# Refining a minibinder against a Sphingomonas MPN domain protein

The target is an MPN domain-containing protein from Sphingomonas, possibly shown here as a single domain, and the binder is a 94-residue miniprotein. All structures and binding outcomes below come from computation, not experiment.

Target sequence: MQHQRAELPARITGSAEAESFFTSCFSDCDPTVENLFVAHLDSQARCLHLSRHIGDACSTDFPLRTIVATAASLGTAGLVLAHNHPSGDSRPSLSDFRATKKLCAVAEALDCFVLDHLVFGGGQCSSMRQLGVI

Starting design: ELRFVLRDQDGNREEVDDEEAIEKLAEGGYTFYSPGEDQDGDWFLLLLYAQAYLRARRRLEESDDDDEDARRAYRRSRRAFRRARRRYRRAVRR

Folding the sequences together gives this model.
């Protein structure tokens, strides 16, 4: 059993880094199943924590309480979210948009900024912030 | 110069310089959308610095004239944001 050393966390500083980071996350997942990943970043964009939520995030209640509780506990400065669409359509749904906007509003009360929400599908990635939905 | 794209309450997008962006975000009625045309750099980090600056500015505006800590936090955050902006701008230039 190897002893884990303290190392500087990965930094997710922009779109390219986020896409690469989450592509790696999804590579270990069943592509026919929806997964939501939530990266909690500090003020230097270092990833403090990564959570994974399995299931249909589009039609199921977004894990708002869990995300908010974790952010408060960690002192999260920024959140980056990503989920996949097994259909291959990388466009956000209305449900994705509404859930993300709700998180944005609540996170602000914790001095926490939702930096982006990426949607993966068919080898493509779209950014909610670049699309202007958040 | 570094430009920010803001979204107003009607959903319209407006590209403004960084000084104007900070003023509009502080006044309300706008949300941050993206750093202009150049989205290849470390713009999450830039956003985090911008948000810290806005937070410190709001704290100062809500504080007494005697709140030295709020004044110091504001100046520190502004310097950090300006430094991050300069670094970002250099990184996305050809």
């Amino acid at each position: 059993m190897q002893h884990q050393r303290a190392e500087l966390p990965a930094r997710i500083t922009g779109s390219a880094e986020a896409e690469s980071f989450f592509t790696s996350c999804f590579s270990d997942c069943d592509p026919t199943v929806e997964n939501l990943f939530v990266a909690h970043l500090d003020s230097q964009a270092r990833c403090l924590h990564l959570s994974r939520h399995i299931g249909d995030a589009c039609s199921t209640d977004f894990p708002l309480r869990t995300i908010v509780a974790t952010a408060a506990s960690l002192g999260t400065a920024g959140l980056v979210l990503a989920h996949n669409h097994p259909s291959g359509d990388s466009r956000p749904s209305l449900s994705d948009f509404r859930a993300t906007k709700k998180l944005c509003a609540v996170a602000e009360a914790l001095d926490c900024f939702v930096l982006d929400h990426l949607v993966f599908g068919g080898g493509q990635c779209s950014s909610m912030r670049q699309l202007g939905v958040i | 110069e570094l430009r920010f794209v803001l979204r107003d309450q009607d959903g319209n997008r407006e590209e403004v310089d960084d000084e104007e962006a900070i003023e509009k975000l502080a006044e309300g009625g706008y949300t941050f959308y993206s750093p202009g045309e150049d989205q290849d750099g470390d713009w999450f980090l830039l956003l985090l610095y911008a948000q810290a600056y806005l937070r410190a500015r709001r704290r100062l505006e809500e504080s007494d004239d005697d709140d030295e800590d709020a004044r110091r936090a504001y100046r520190r955050s502004r310097r950090a944001f300006r430094r991050a902006r300069r670094r970002y701008r250099r990184a996305v230039r050809r």

The starting design lays its second helix against the target. Binder Trp43, Phe44 and Leu45 form backbone hydrogen bonds with target Thr13, while the Phe44 ring sits among target Ile12, Gly14, Val80 and Leu115. Farther along, binder Leu47, Leu48 and Gln51 cover a patch that includes target Ala77, Phe113 and Leu115, and binder Arg55 reaches target Asp111.

Each round applies several changes to the parent, the best design so far. Changed residues always belong to the binder.

## The second helix and its flanks

Round 1 changes Val5 to His, Leu45 to Pro and Leu48 to Ile. Predicted binding is improved, and this design becomes the parent. Pro45, lacking an amide hydrogen, gives up leucine's backbone bond to target Thr13 and rests on Gln44 and Ala45. Ile48 keeps target Ala77 and Leu115 and trades Ala45 for Ser43 and Gly78, while position 5 makes no lasting contact. The pose shifts, perhaps because these compact side chains seat the helix better.

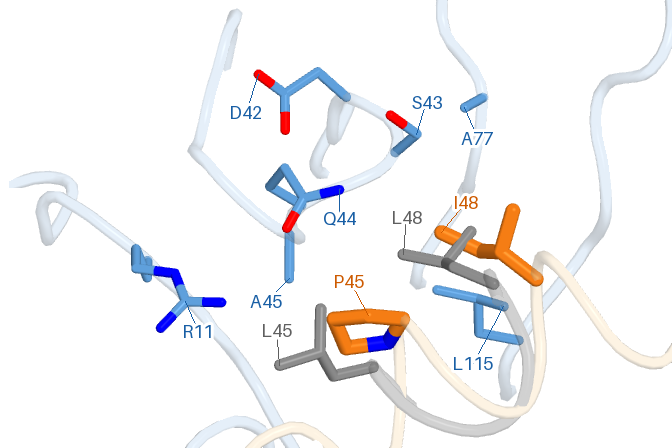
Leu48 to Ile and Leu45 to Pro near target Ser43, Gln44, Ala45 and Leu115, with old side chains gray, new ones orange and target residues blue. In every panel, a dashed line is a polar contact in that particular model; the text goes by what most predictions agree on, which may be fewer bonds.

Round 2 changes Asp38 to His, Trp43 to Phe and Gln51 to Tyr. The set is predicted to be neutral, so the parent stays. Phe43 keeps the backbone bond to target Thr13 and leans on Arg129. Tyr51 lies against target Phe113, as glutamine did, and adds a hydrogen bond to Arg129. Position 38 stays out of contact. The extra contacts bring no evident gain.

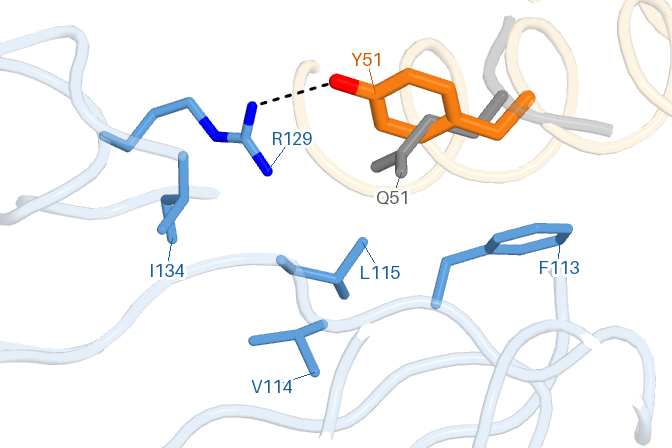
Gln51 to Tyr beside target Phe113 and Arg129.

Round 3 changes Asp42 to Gln, Phe44 to Ser, Pro45 to Phe and Ala52 to Phe. The modelled interaction gets much weaker. Position 42 loses the parent's salt bridge to target Arg11, and Ser44 holds none of the ring's contacts. In a different pose, Phe45 reaches target Ala77 and Leu115, and Phe52 adds Glu108. New rings elsewhere apparently cannot offset these losses.

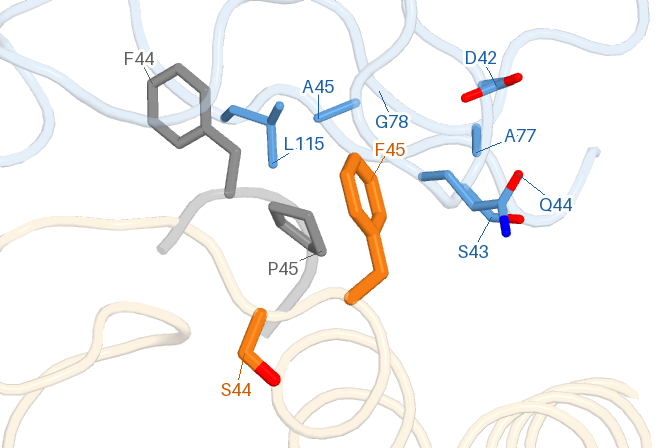
Pro45 to Phe and Phe44 to Ser, with target Ala45, Ala77 and Leu115.

Round 4 changes Asp38 to His, Asp42 to Asn and Gln51 to Tyr. Predicted binding is essentially unchanged, and the parent is kept. Tyr51 again bonds to target Arg129, and His38 finds no partner. Uncharged Asn42 only grazes target Arg11, suggesting that the salt bridge is dispensable or that the tyrosine compensates.

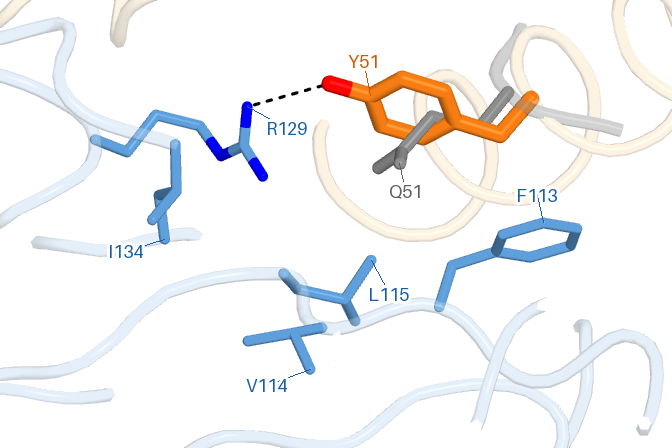
Gln51 to Tyr with target Phe113, Leu115 and Arg129.

Round 5 changes Arg7 to Tyr, Gly28 to Leu, Arg55 to His and Arg87 to Ile. The result is expected to be a weaker binder. Tyr7 settles on target Gly132, while Leu28 and Ile87 make no stable contact. His55 still touches target Glu108 and Phe113 but loses the salt bridge to Asp111. A shorter, mostly uncharged side chain probably suits this acidic edge less well.

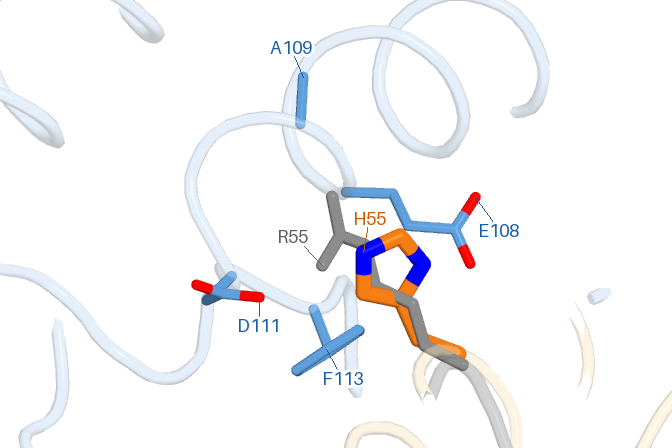
Arg55 to His near target Glu108, Asp111 and Phe113.

## Around target Thr13

Round 6 changes Gln9 to Met, Asp40 to Thr, Asp42 to Glu and Phe44 to Asn. Predicted binding is sharply reduced. In the parent, Asp40 bonds to the backbone of target Ser15 and Ala16, and Phe44 occupies a largely nonpolar pocket. An amide is probably a poor substitute there, but the variant has no reliable pose to inspect.

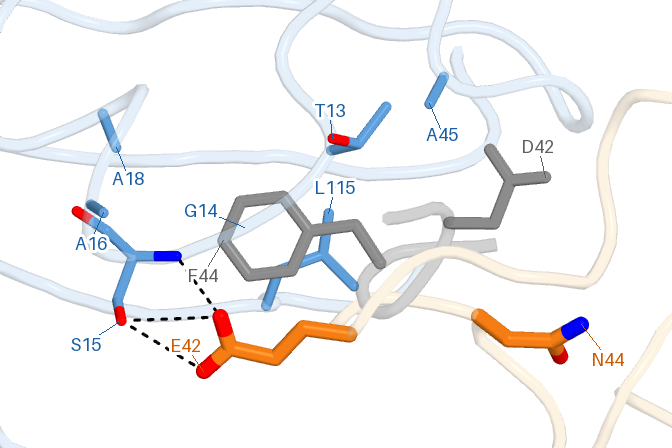
Phe44 to Asn and Asp42 to Glu, with target Thr13, Gly14 and Leu115.

Round 7 changes Asp42 to Gly, Trp43 to Tyr, Phe44 to Ile and Tyr49 to Glu. This combination is predicted to be strongly deleterious. The model cannot place the binder with confidence. Isoleucine is hydrophobic, but its branching near the backbone may fit poorly. The side chains that engaged target Arg11 and Ser43 are also replaced, so the cause is uncertain.

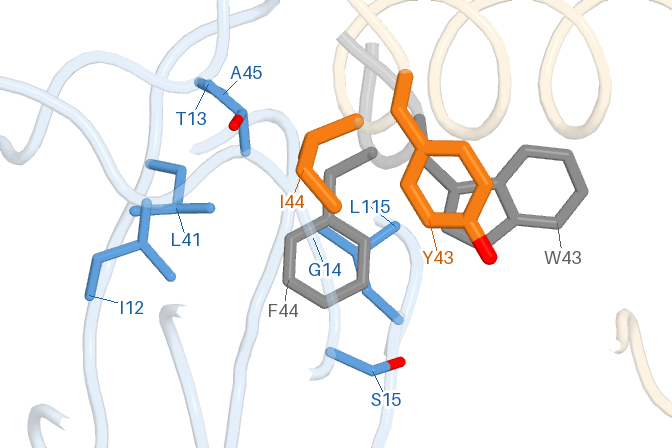
Phe44 to Ile and Trp43 to Tyr, laid onto the parent's pose near target Ile12, Thr13 and Leu115.

Round 8 changes Asp40 to Glu, Asp42 to Asn and Phe44 to Asn. A far weaker binder is expected. Positions 40 and 44 lose their hold, the pose shifts, and binder Pro45 and Leu47 leave their partners. Since Asn42 was tolerated in round 4, the other two changes are likelier causes.

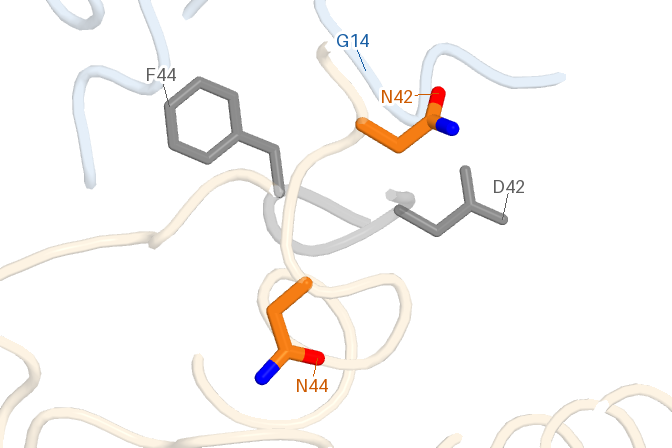
Phe44 to Asn and Asp42 to Asn near target Gly14, with the parent laid onto the new pose.

Round 9 changes Asp8 to Glu, Leu25 to Gln, Phe44 to Lys and Tyr49 to Arg. The modelled interaction weakens greatly. The binder adopts another pose, with Lys44 out of the pocket and near the like charge of target Arg11. Arg49 loses tyrosine's hydrogen bond to target Ser43, and positions 8 and 25 lose only glancing contacts. The cost of burying a charge could explain the move.

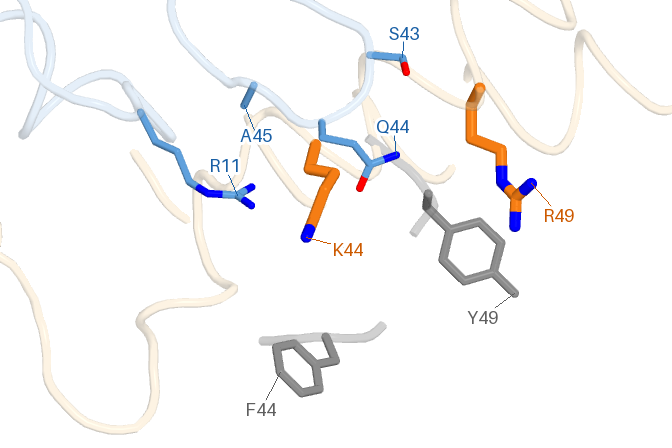
Phe44 to Lys and Tyr49 to Arg near target Arg11 and Ser43, with the parent laid onto the new pose.

Round 10 changes Arg7 to Lys, Asp40 to Pro and Ala52 to Leu. The predicted effect is neutral, leaving the parent in place. Lys7 makes no lasting contact, Pro40 drops the bonds to target Ser15 and Ala16, and Leu52 extends from target Phe113 to Asp111. Asp40 thus looks replaceable, which points toward position 44 in round 8.

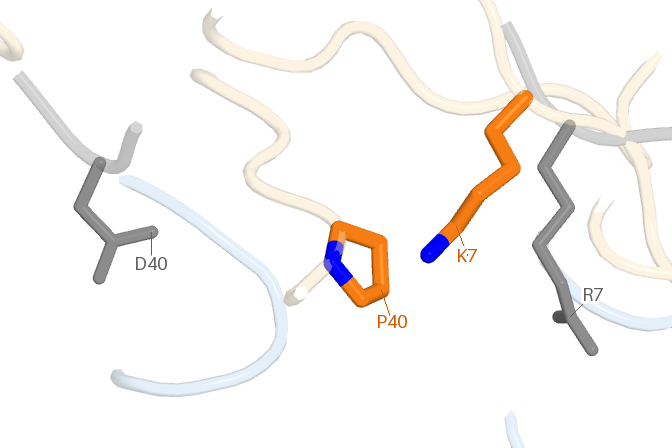
Asp40 to Pro and Arg7 to Lys, with the parent laid onto the new pose and no target residue near enough to draw.

## The surface around target Leu115

Round 11 changes Leu25 to Val, Gly29 to Pro and Phe44 to Leu. Predicted binding stays about level, and the parent remains. Positions 25 and 29 give up marginal contacts. Leu44 no longer reaches target Val80 but retains Ile12, Thr13, Gly14, Leu115 and the backbone bond. Leucine seems to mimic enough of the ring's shape.

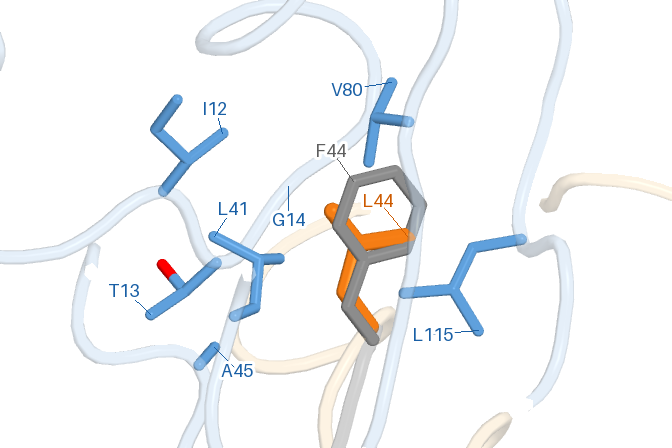
Phe44 to Leu among target Ile12, Thr13, Val80 and Leu115.

Round 12 changes Gln9 to Ala, Phe44 to Ala, Leu47 to Phe and Ala52 to Arg. Together they are predicted to be deleterious. Ala44 keeps the backbone bond and touches target Leu115, but loses Ile12, Gly14 and Val80. Phe47 adds target Arg129, Arg52 bonds to the Asp111 backbone, and Ala9 has no partner. An underfilled pocket may outweigh the additions.

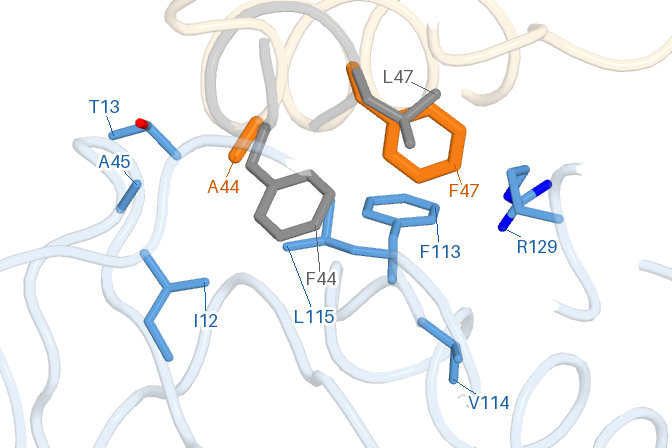
Phe44 to Ala and Leu47 to Phe, with target Thr13, Leu115 and Arg129.

Round 13 changes Leu25 to Met, Phe44 to Met and Leu47 to Glu. Predicted binding falls steeply. No dependable pose emerges. Both Phe44 and Leu47 rest on target Leu115 in the parent, so a carboxylate at 47 may be as much to blame as flexible methionine at 44.

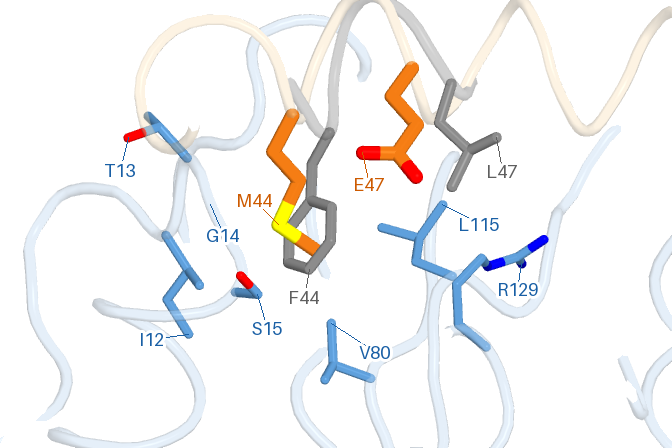
Phe44 to Met and Leu47 to Glu, with target Ile12, Leu115 and Arg129.

## Target Arg11, Thr13 and Arg129

Round 14 changes Gly41 to Pro, Asp42 to Gln, Trp43 to Phe and Gln51 to Tyr. The modelled interaction gets stronger, making this the new parent. Position 41 gains a backbone hydrogen bond to target Arg11, while Gln42 gives up the salt bridge. Phe43 and Tyr51 engage target Arg129, and binder Arg7 and Thr31 gain contacts along the target's C-terminal stretch. Phe43 and Tyr51 were part of a neutral set in round 2, so the altered loop may make the difference.

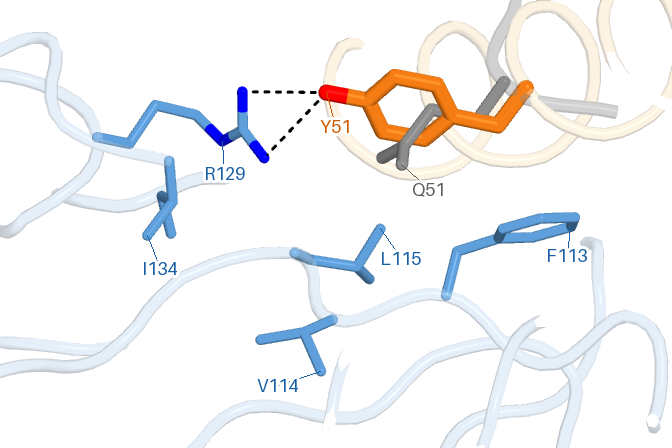
Gln51 to Tyr alongside target Phe113, Arg129 and Ile134.

Round 15 changes Arg7 to Leu, Tyr33 to Phe, Phe44 to His and Leu47 to Ile. This is expected to be a much weaker binder. Its placement is too uncertain to read contacts from. Leucine cannot make arginine's side-chain hydrogen bonds near target Gln130, positions 33 and 47 both bordered Arg129, and histidine's polar ring may suit the pocket poorly.

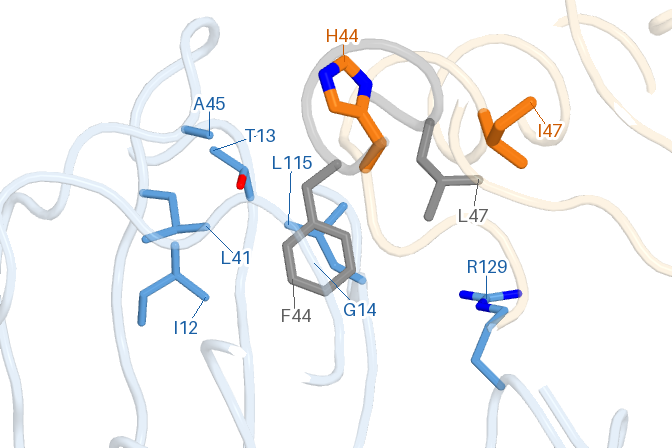
Phe44 to His and Leu47 to Ile, with target Thr13, Leu115 and Arg129.

Round 16 changes Pro41 to Asn, Gln42 to Asn and Phe81 to Leu. The set is predicted to be beneficial and is carried forward. Asn41 loses the bond to target Arg11, but Asn42 hydrogen-bonds through the backbone with Thr13, which glutamine only brushed. Position 81 stays clear of the target. Asn42 made no such bonds in round 4, so the pairing probably depends on its neighbours.

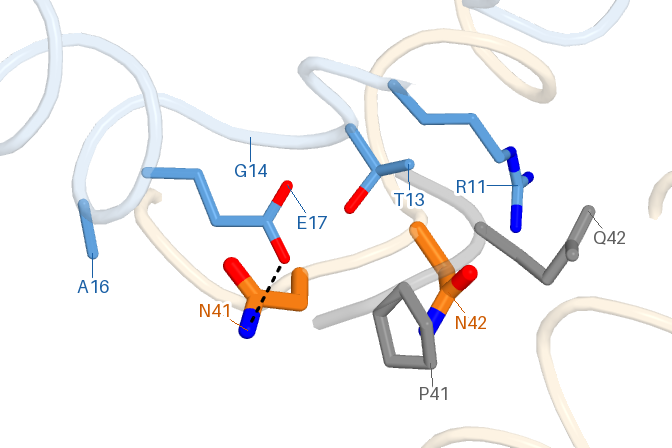
Pro41 to Asn and Gln42 to Asn near target Arg11 and Thr13.

## What this target wants

The best design comes from round 16, and its predicted binding is far stronger than the starting design's, with a confidently modelled interface. It carries His5, Asn41, Asn42, Phe43, Pro45, Ile48, Tyr51 and Leu81.

Final design: ELRFHLRDQDGNREEVDDEEAIEKLAEGGYTFYSPGEDQDNNFFPLLIYAYAYLRARRRLEESDDDDEDARRAYRRSRRALRRARRRYRRAVRR

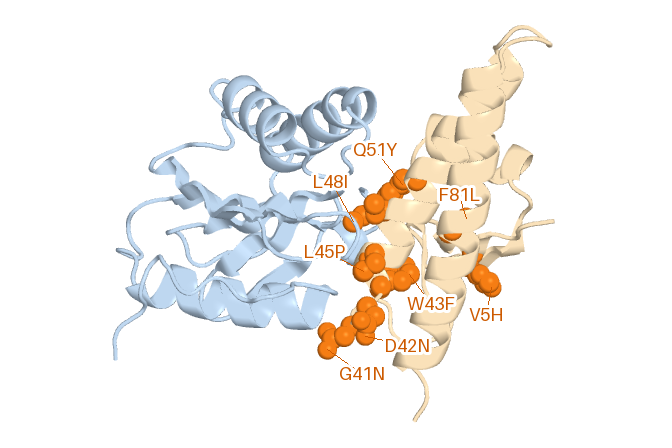
The whole final complex, with the target pale blue, the binder pale orange and side chains that differ from the start as orange spheres.

The predictions favor backbone pairing between binder positions 42 to 44 and target Thr13, with phenylalanine at 44, or leucine as a tolerated substitute, against target Ile12 and Leu115. They also favor compact Pro45 and Ile48 and a nonpolar residue at 47. Around this core, binder Tyr49 bonds to target Ser43, Phe43 and Tyr51 meet Arg129, and Arg55 pairs with Asp111.

The models argue against small, polar or charged residues at 44, and isoleucine and methionine there also appear only in much weaker predicted binders. Glutamate at 47 and histidine at 55 are likewise best avoided. Because changes always came in groups, each preference is an inference rather than an isolated effect.